The starting design is a 94-residue minibinder that lays its fifth strand alongside a strand of the target, a DUF3822 domain-containing protein from Flavobacteriaceae. Every structure and change in binding described here is computed, not measured.

Target sequence: MAVIRDLNMNKLKLSIQVCLNGLSFLILDCEENQLVWHKKTTFQKEFNPAKILKEIELVYEKEEFLQNPIEEVMLLFSNELYSIVPEEYFIEEEASNYLKFNTKILKTDVVAHDLIEVNNLVIVYIPFTNITNYFFDKYGEFEYKHSISVFAQAILSLEKSLLTKVYLNNYTNSYDLVIVRNGKLLLSNSFTYDSAEDFIYYLLFTLEQLKLDPSEIDLILTGEISEESSFYQIVYTYIKNVQFLKPDLNINFTEEYNNQFQREAFILLKSIECE

Starting binder sequence: MSLFDRFRDLVEELADNDEIDAKFFDNGKIVMFEFDGDGYFIFAGYDNFIMMFFNGNGKMFIFIDPDDDDDLDLFEERMEEIIEILEDILEEVR

A model of the two together, with the target as the first chain:
């Protein structure tokens, strides 16, 4: 029989999510539209970009699947170091000014932006250039985005109801919020927390600032959170309507990539999804 | 004079008096300013704006659809609160 690993190798797409405290990798077989590999690494603490790059290099040294030819690469930066600007108010020559008040920008930093064309939103952020240079040296041209761009776009594409829906994507020590009312973005934000009390405080504070009643909104959970989590238990104490996101992904999954996995990796899966 | 115009004029006056650090873009449709460490406000104009708070609990991006009455009510309430804070600061300078 043939084949042949390199002759019959299907087109592979790689997506990587870079958090300050971990890495996640997905590989999709584009011809079968099937997820074929996943790797997640959690760091013991938040690392600086240089140490994150060393961790990326270690994954590449260790993982045989990453030695296959990769046709397309998508890199996501997941952190709080971004701003969201309506497109009509985005002035590219002033991009660094949109970050001035919420982060320190070094003269060697490159300011990047993602355009969510359908929603007329621009996400302004600072990519880690040591990491983007590493991927450029390895694959040539590739795409990168801030993870909030993927999350916001995914939610705005699926949420069309007149109700107020609060989408929360949890990570190890942070979460993203996307709040939609009447099918339109009302709020997007990210919070870093040290405890379940911080977690719920930031959520309730956000609702209060938006004049939203915890008994009237629908909270939809995704990311690293389950019914057994202390975060779910505390959320359920304060929010009347809580549910988990039901993934609707255009990807074929084998049995090991169940619904729990699909919710935990929702943002990264949306980034690798074809079309 | 709209609430956004009143807000912008207050920020301009306070910045001219060196009471706050502010930046103005797009002929005054975008106003950014920093006040005293506990709160930062960034506005993207009257018809669609971003509000950021740095109240020890991080930032917040709020989007107003000018064709949505609930969004306009939220905008007006937040703008009135901000204007009161800025007016209080201006009175203390006198």
């Amino acid at each position: 029989m043939a084949v042949i690993r390199d002759l019959n190798m299907n087109k592979l797409k790689l997506s990587i999510q870079v958090c300050l405290n971990g890495l996640s990798f997905l590989i999709l077989d584009c011809e079968e539209n099937q997820l074929v590999w996943h790797k997640k690494t959690t760091f013991q603490k938040e690392f600086n970009p240089a140490k994150i790059l060393k961790e990326i290099e270690l994954v590449y040294e260790k993982e045989e699947f990453l030695q296959n030819p990769i046709e397309e690469v998508m890199l996501l930066f997941s952190n709080e170091l971004y701003s969201i600007v309506p497109e009509e108010y985005f002035i590219e020559e002033e991009a660094s000014n949109y970050l001035k008040f919420n982060t320190k920008i070094l003269k060697t930093d490159v300011v990047a932006h993602d355009l969510i064309e359908v929603n007329n939103l621009v996400i302004v952020y600072i990519p880690f250039t040591n990491i983007t240079n590493y991927f450029f040296d390895k694959y040539g041209e590739f795409e990168y985005k801030h993870s909030i761009s993927v999350f916001a776009q995914a939610i705005l594409s699926l949420e069309k109801s007149l109700l107020t829906k609060v989408y929360l994507n949890n990570y190890t020590n942070s979460y993203d919020l996307v709040i939609v009312r009447n099918g339109k973005l009302l709020l997007s934000n990210s919070f870093t927390y040290d405890s379940a009390e911080d977690f719920i405080y930031y959520l309730l504070f956000t609702l209060e600032q938006l004049k939203l009643d915890p008994s009237e909104i629908d909270l939809i959970l995704t990311g690293e959170i389950s019914e057994e989590s202390s975060f779910y238990q505390i959320v359920y104490t304060y929010i009347k309507n809580v549910q988990f996101l039901k993934p609707d992904l255009n990807i074929n999954f084998t049995e090991e990539y169940n619904n729990q996995f699909q919710r935990e990796a929702f943002i990264l899966l949306k980034s690798i999804e074809c079309e | 004079m709209s609430l956004f115009d009143r807000f912008r004029d207050l920020v301009e006056e306070l910045a001219d008096n060196d009471e706050i650090d502010a930046k103005f873009f797009d002929n005054g449709k975008i106003v950014m300013f920093e006040f005293d460490g506990d709160g930062y406000f960034i506005f993207a104009g009257y018809d669609n704006f971003i509000m950021m708070f740095f109240n020890g609990n991080g930032k917040m991006f709020i989007f107003i659809d000018p064709d949505d009455d609930d969004d306009l009510d939220l905008f007006e309430e937040r703008m009135e609160e901000i204007i009161e804070i800025l007016e209080d600061i201006l009175e203390e300078v006198r």

Binder F61 and F63 form backbone hydrogen bonds with target S188 and L186, joining the two strands. Binder M60, I62 and L74 lean against the target helix that carries F205 and L210. The binder's earlier strands cover target Y89 and the stretch from E94 to N102, and salt bridges reach target K100, R181, K184 and K211. Each mutation is made in the binder, on the best design so far, and judged against that design.

## Variant 1: L74K

Q: What happens when L74K puts a lysine into the binder's second helix?

A: Predicted affinity decreases sharply, and the mutation is dropped. The leucine rests against target L210, whereas the lysine variant cannot be placed on the target with confidence. A likely reason is the cost of burying a charge in a nonpolar contact, close to the positive target K211.

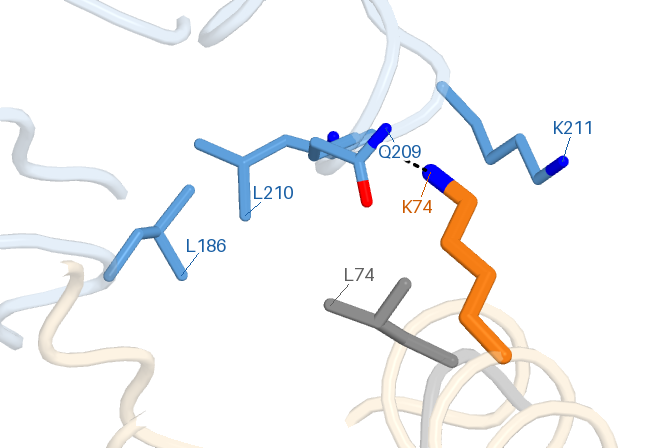
L74K is shown with the old side chain in gray, the new one in orange, and target L186, Q209, L210 and K211 in blue. Here and below, any dashes link polar atoms that lie close in one sampled model; the description keeps to bonds found in a majority of the models.

## Variant 2: E77Q

Q: How does the design respond when E77Q removes a charge from the same helix?

A: Predicted binding is about the same, so E77 stays. The glutamate forms a salt bridge with target K211, which glutamine only grazes. The pair seems to add little, perhaps because water competes for both charges.

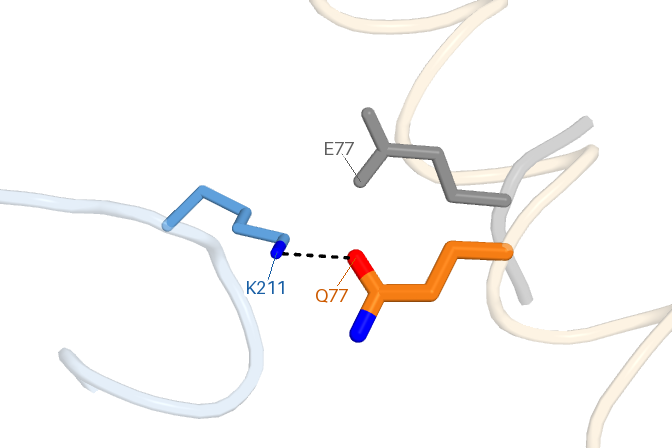
E77Q is shown beside target K211.

## Variant 3: F54H

Q: What does F54H, a smaller and more polar ring on strand 4, do?

A: The change is computed to be neutral and is not kept. Phenylalanine touches target F101 and N102, while histidine retains only N102. In this design, the contact between the two phenylalanines appears dispensable.

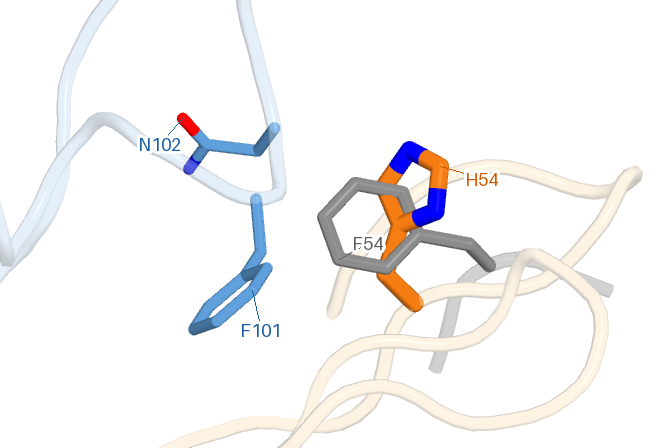
F54H appears with target F101 and N102.

## Variant 4: D21E

Q: Does lengthening an acidic side chain on strand 1, with D21E, matter?

A: Predicted affinity hardly moves, and D21 remains. Aspartate pairs with target K100, but glutamate finds no lasting partner despite having the same charge. Another salt bridge is thus lost at no evident cost.

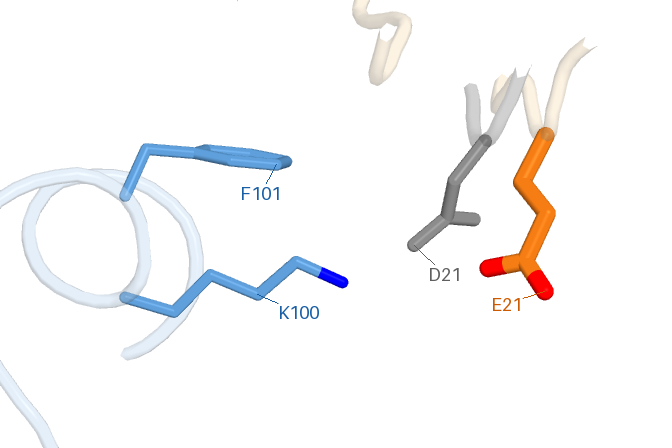
D21E is drawn near target K100 and F101.

## Variant 5: N48W

Q: How does N48W, which adds a bulky aromatic group to strand 4, fare?

A: By the model, it is about as likely to bind, and it is set aside. Asparagine lies against target Y89, whereas tryptophan merely brushes E88 and Y89. The backbone of binder G45 gains a hydrogen bond to target Y89, but the large ring itself seems to find no snug site.

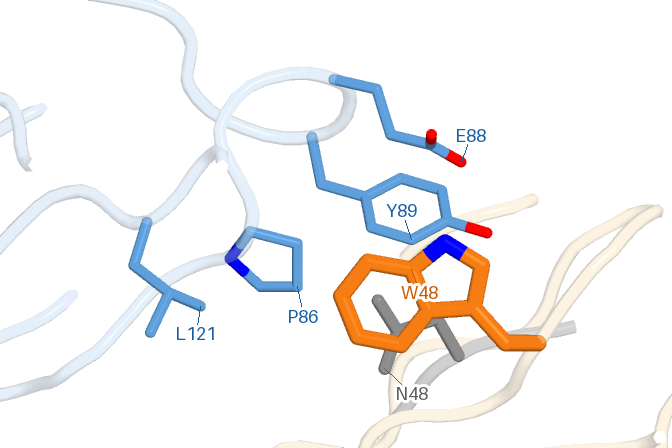
N48W is shown among target P86, E88, Y89 and L121.

## Variant 6: D21Y

Q: What if D21Y replaces the strand 1 aspartate with tyrosine?

A: The variant is predicted to bind about equally well and is not adopted. In place of the salt bridge, tyrosine both hydrogen-bonds to target K100 and lies against it. With aspartate, glutamate and tyrosine all performing alike, this position looks permissive.

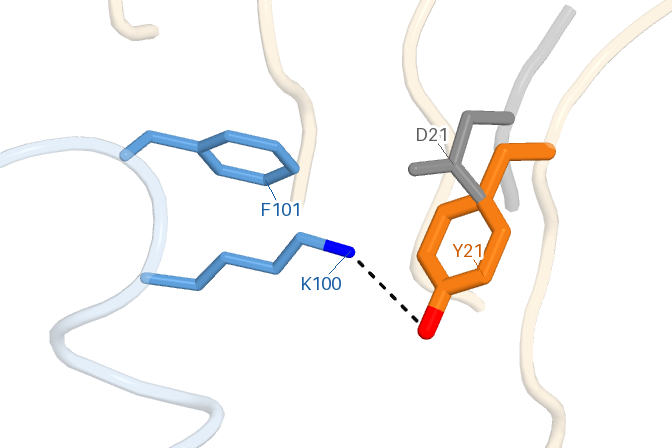
D21Y appears beside target K100 and F101.

## Variant 7: M60V

Q: What follows from M60V, a shorter, branched side chain on strand 5?

A: It is predicted to bind worse, so methionine stays. Methionine spans target L187, F205, T206 and Q209, while valine reaches only L187. Valine generally suits strands, but here it is probably too short to reach the target helix. Other contacts also shift, including loss of the hydrogen bond from binder D68 to target N182.

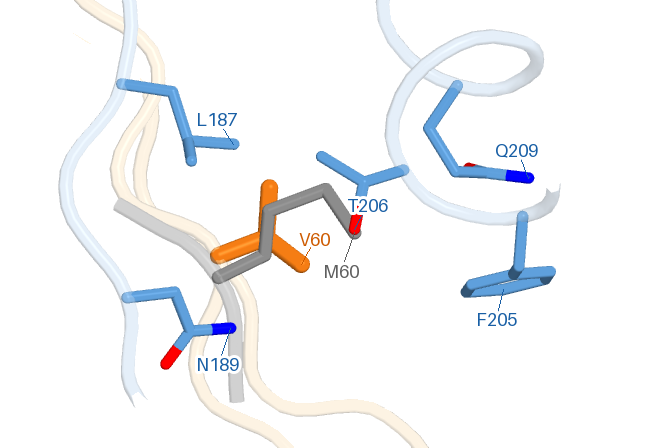
M60V is drawn with target L187, N189, F205, T206 and Q209.

## Variant 8: D68H

Q: What is the effect of D68H, in the loop after strand 5?

A: Predicted affinity is essentially unchanged, and D68 is retained. Aspartate's hydrogen bond to target N182 gives way to histidine resting against R181. Either the two contacts are of similar value or neither matters much.

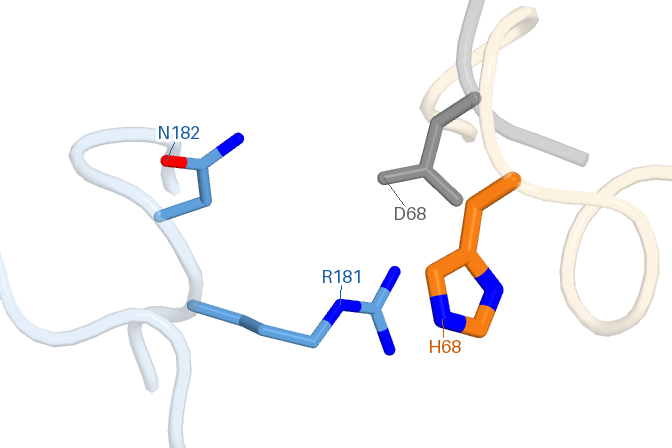
D68H is shown next to target R181 and N182.

## Variant 9: I30V

Q: Does trimming one carbon from a strand 2 side chain, with I30V, make a difference?

A: The computed effect is negligible, and isoleucine stays. Both residues touch target Y89, so the smaller branched side chain apparently supplies enough nonpolar surface for that ring.

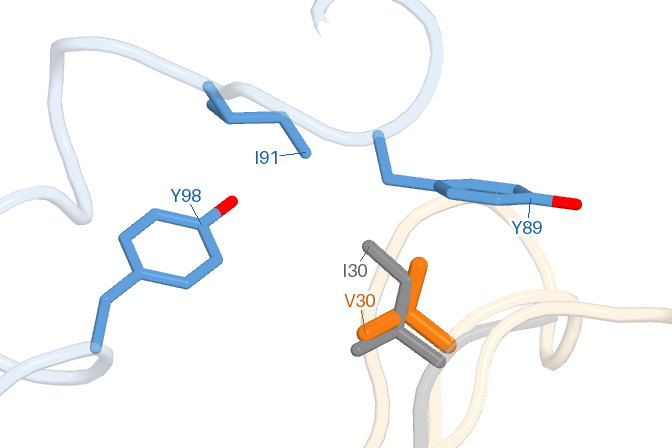
I30V appears with target Y89, I91 and Y98.

## Variant 10: I62K

Q: How does the design take I62K, a lysine on strand 5?

A: The mutation is computed to be highly unfavorable and is discarded. Isoleucine contacts target L210, and with lysine no reliable bound arrangement emerges. This echoes L74K and suggests that the surface around target L210 needs nonpolar partners.

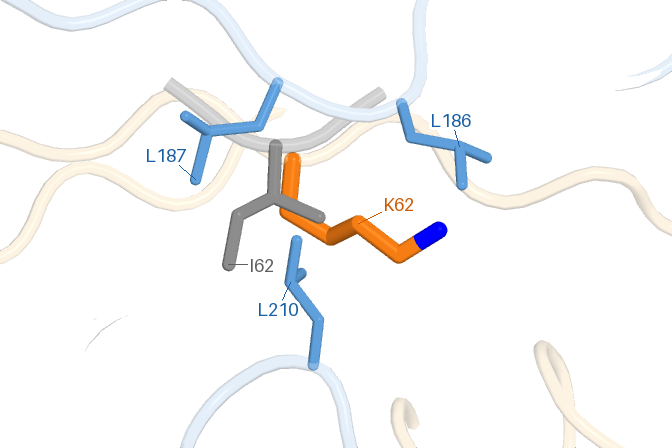
I62K is drawn beside target L186, L187 and L210.

## Variant 11: Y40A

Q: What happens when Y40A strips an aromatic ring from strand 3?

A: Predicted binding holds steady, and the mutation is not carried forward. Neither tyrosine nor alanine makes a persistent contact with the target in this design, which may be why so large a truncation goes unnoticed.

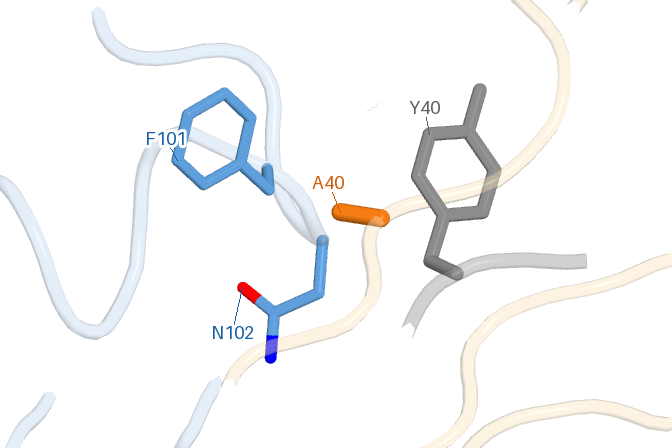
Y40A is shown with target F101 and N102.

## Variant 12: D70E

Q: What comes of D70E, a longer acidic side chain in helix 2?

A: Predicted affinity stays level, leaving the starting design as the best so far. Aspartate scarcely reaches target R181, whereas glutamate forms a salt bridge with it. Meanwhile, binder F25 moves from target N97 to I91, and binder M32 loses target F101. Adding a salt bridge seems to matter as little as removing one.

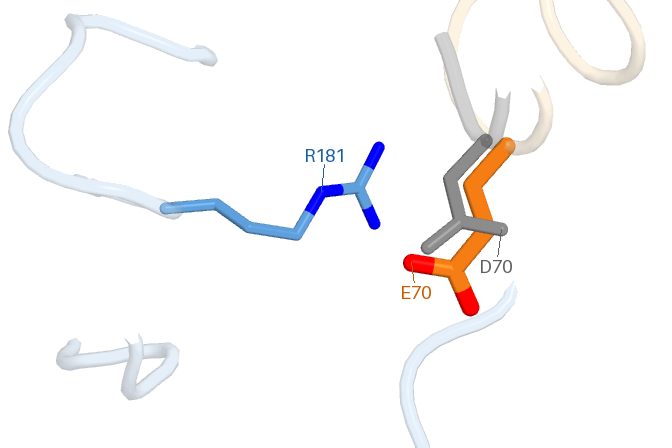
D70E appears next to target R181.

## Variant 13: L74I

Q: How does L74I, which swaps the helix 2 leucine for its isomer, fare?

A: Predicted affinity increases, and this becomes the best design so far. Leucine touches only target L210, while isoleucine also meets L186 and K211. Branching nearer the backbone probably fits this patch better while preserving the nonpolar character that lysine lacks. Binder F25 and M32 shift just as they do with the neutral D70E, so those shifts are unlikely to explain the gain.

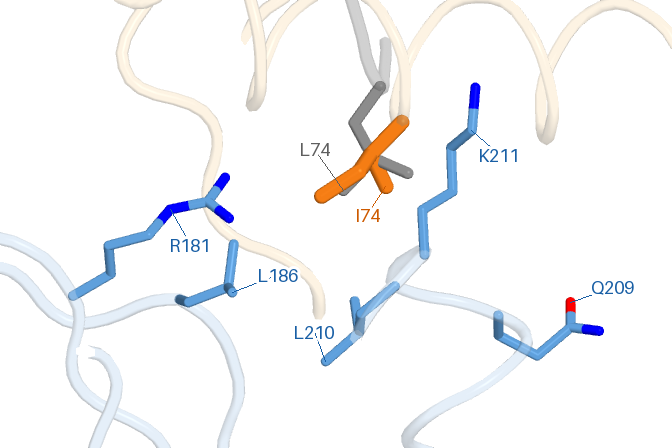
L74I is drawn among target R181, L186, Q209, L210 and K211.

## Variant 14: K59S

Q: With L74I in place, what does K59S, a small polar residue on strand 5, do?

A: It is predicted to bind better, making K59S/L74I the best design so far. Lysine lies against target Y82 and hydrogen-bonds to the backbone of E80 and Y82, while its own backbone bonds to target N189. Serine trades these for a backbone-to-backbone hydrogen bond with target S190.

Among other shifts, binder M51 gains target S83 and binder F54 gains target F191, while binder N48 loses a hydrogen bond to target E88. The smaller residue may let the strands pair over a greater length, drawing neighboring side chains into contact.

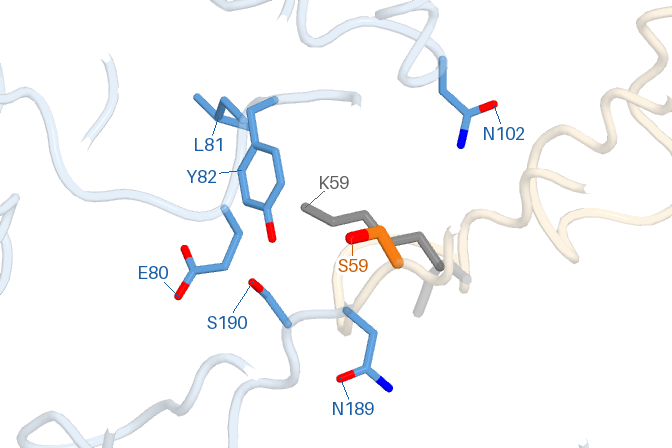
K59S is shown with target E80, Y82, N189 and S190.

## Variant 15: M60Q

Q: What if M60Q puts a polar side chain of similar length on strand 5 of K59S/L74I?

A: By the model, the variant is far less likely to bind, and it is rejected. Methionine now contacts target L187, N189, F191, F205, T206 and Q209. Glutamine keeps L187 and N189 and hydrogen-bonds to Q209, but loses T206 and both aromatic rings. Binder M51 and F54 also lose their new contacts. Taken with M60V, this suggests that the site needs both reach and nonpolar character, which a hydrogen bond does not replace.

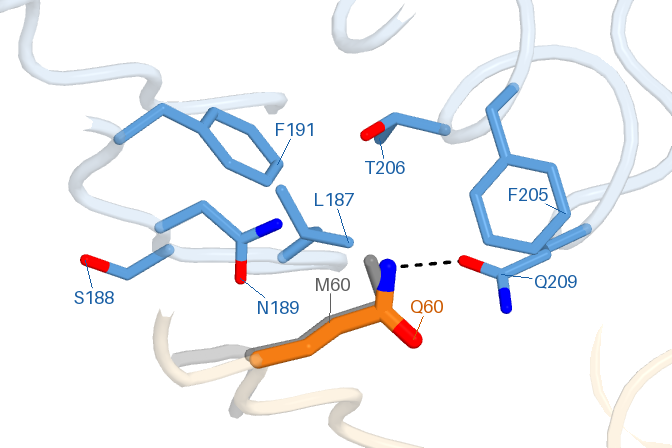
M60Q appears among target L187, N189, F191, F205, T206 and Q209.

## Variant 16: F25Q

Q: What results when F25Q exchanges a strand 1 ring for an amide?

A: The mutation is computed to be unfavorable, so F25 stays. Both side chains touch target E94 and N97, and glutamine even adds a hydrogen bond to Y98. These local contacts do not explain the decline, though loss of the contact between binder M51 and target S83 may contribute.

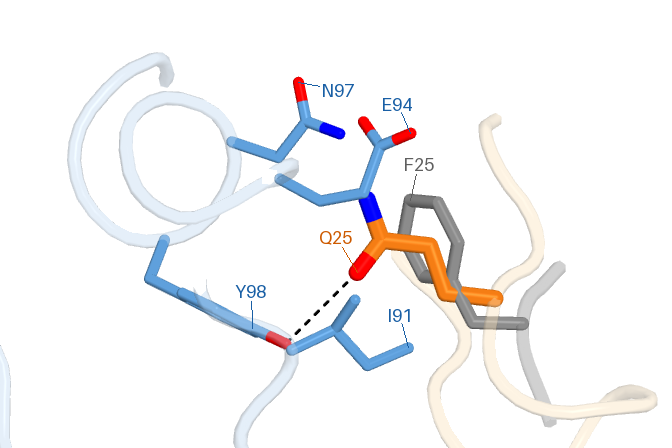
F25Q is drawn with target I91, E94, N97 and Y98.

## Variant 17: M51I

Q: How does M51I, a branched replacement for methionine on strand 4, turn out?

A: Predicted affinity decreases, and methionine is kept. It reaches target S83, whereas isoleucine has no stable contact with the target. Binder N48, F49 and F54 also lose target Y89, P86 and F191, respectively, although binder I50 picks up P86 and binder F54 picks up N102. Binder D47 comes close to the like-charged target E88. The branched residue may unsettle the seating of the whole strand.

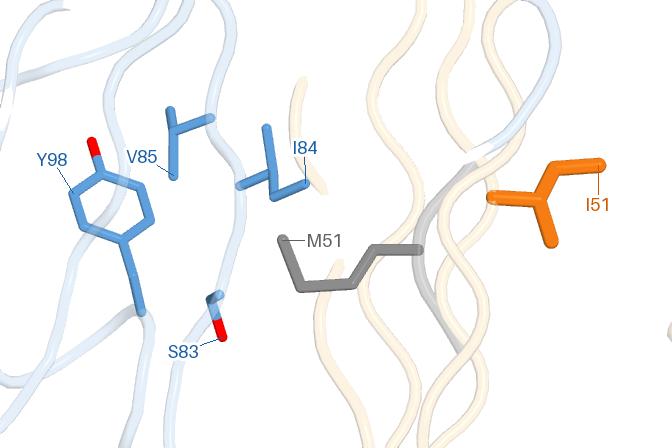
M51I is shown beside target S83, I84, V85 and Y98.

## The final design

The best design overall is K59S/L74I, which has a confidently modelled interface and is predicted to bind far better than the starting design.

Final binder sequence: MSLFDRFRDLVEELADNDEIDAKFFDNGKIVMFEFDGDGYFIFAGYDNFIMMFFNGNGSMFIFIDPDDDDDLDIFEERMEEIIEILEDILEEVR

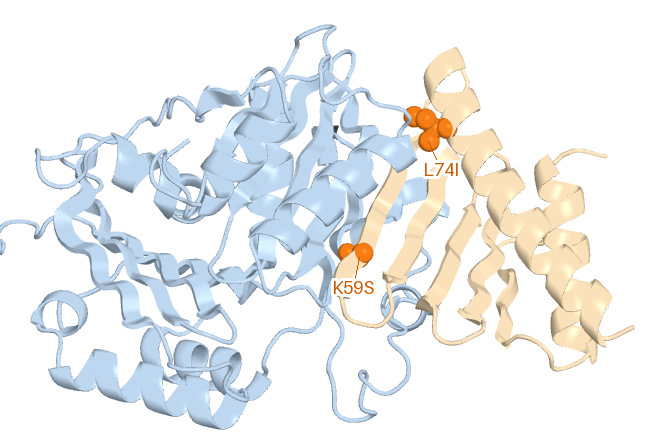
The final complex is shown with the target in pale blue, the binder in pale orange, and the side chains changed by K59S/L74I as orange spheres.

## What this target wants

The predictions favor an extended pairing of strands, with the backbones of binder N57, S59, F61 and F63 bonded to target T192, S190, S188 and L186. Small serine is preferred to lysine at binder position 59. The rings of binder F61 and F63 cover the target around I84, though no variant tests them.

They also favor nonpolar side chains against the target helix: a long, flexible methionine at binder position 60, reaching target F191 and F205, and isoleucines at binder positions 62 and 74, against target L210. Elsewhere in the binder, methionine is preferred to isoleucine at 51, and phenylalanine to glutamine at 25.

By the model, the changes most worth avoiding are lysine at binder position 62 or 74 and glutamine at 60, followed by those such as M60V that shorten a side chain's reach. The mutations tried at binder positions 21, 30, 40, 48, 54, 68, 70 and 77 make little difference in the starting design. Predicted affinity appears to depend more on strand pairing and close nonpolar fit than on the salt bridges around them.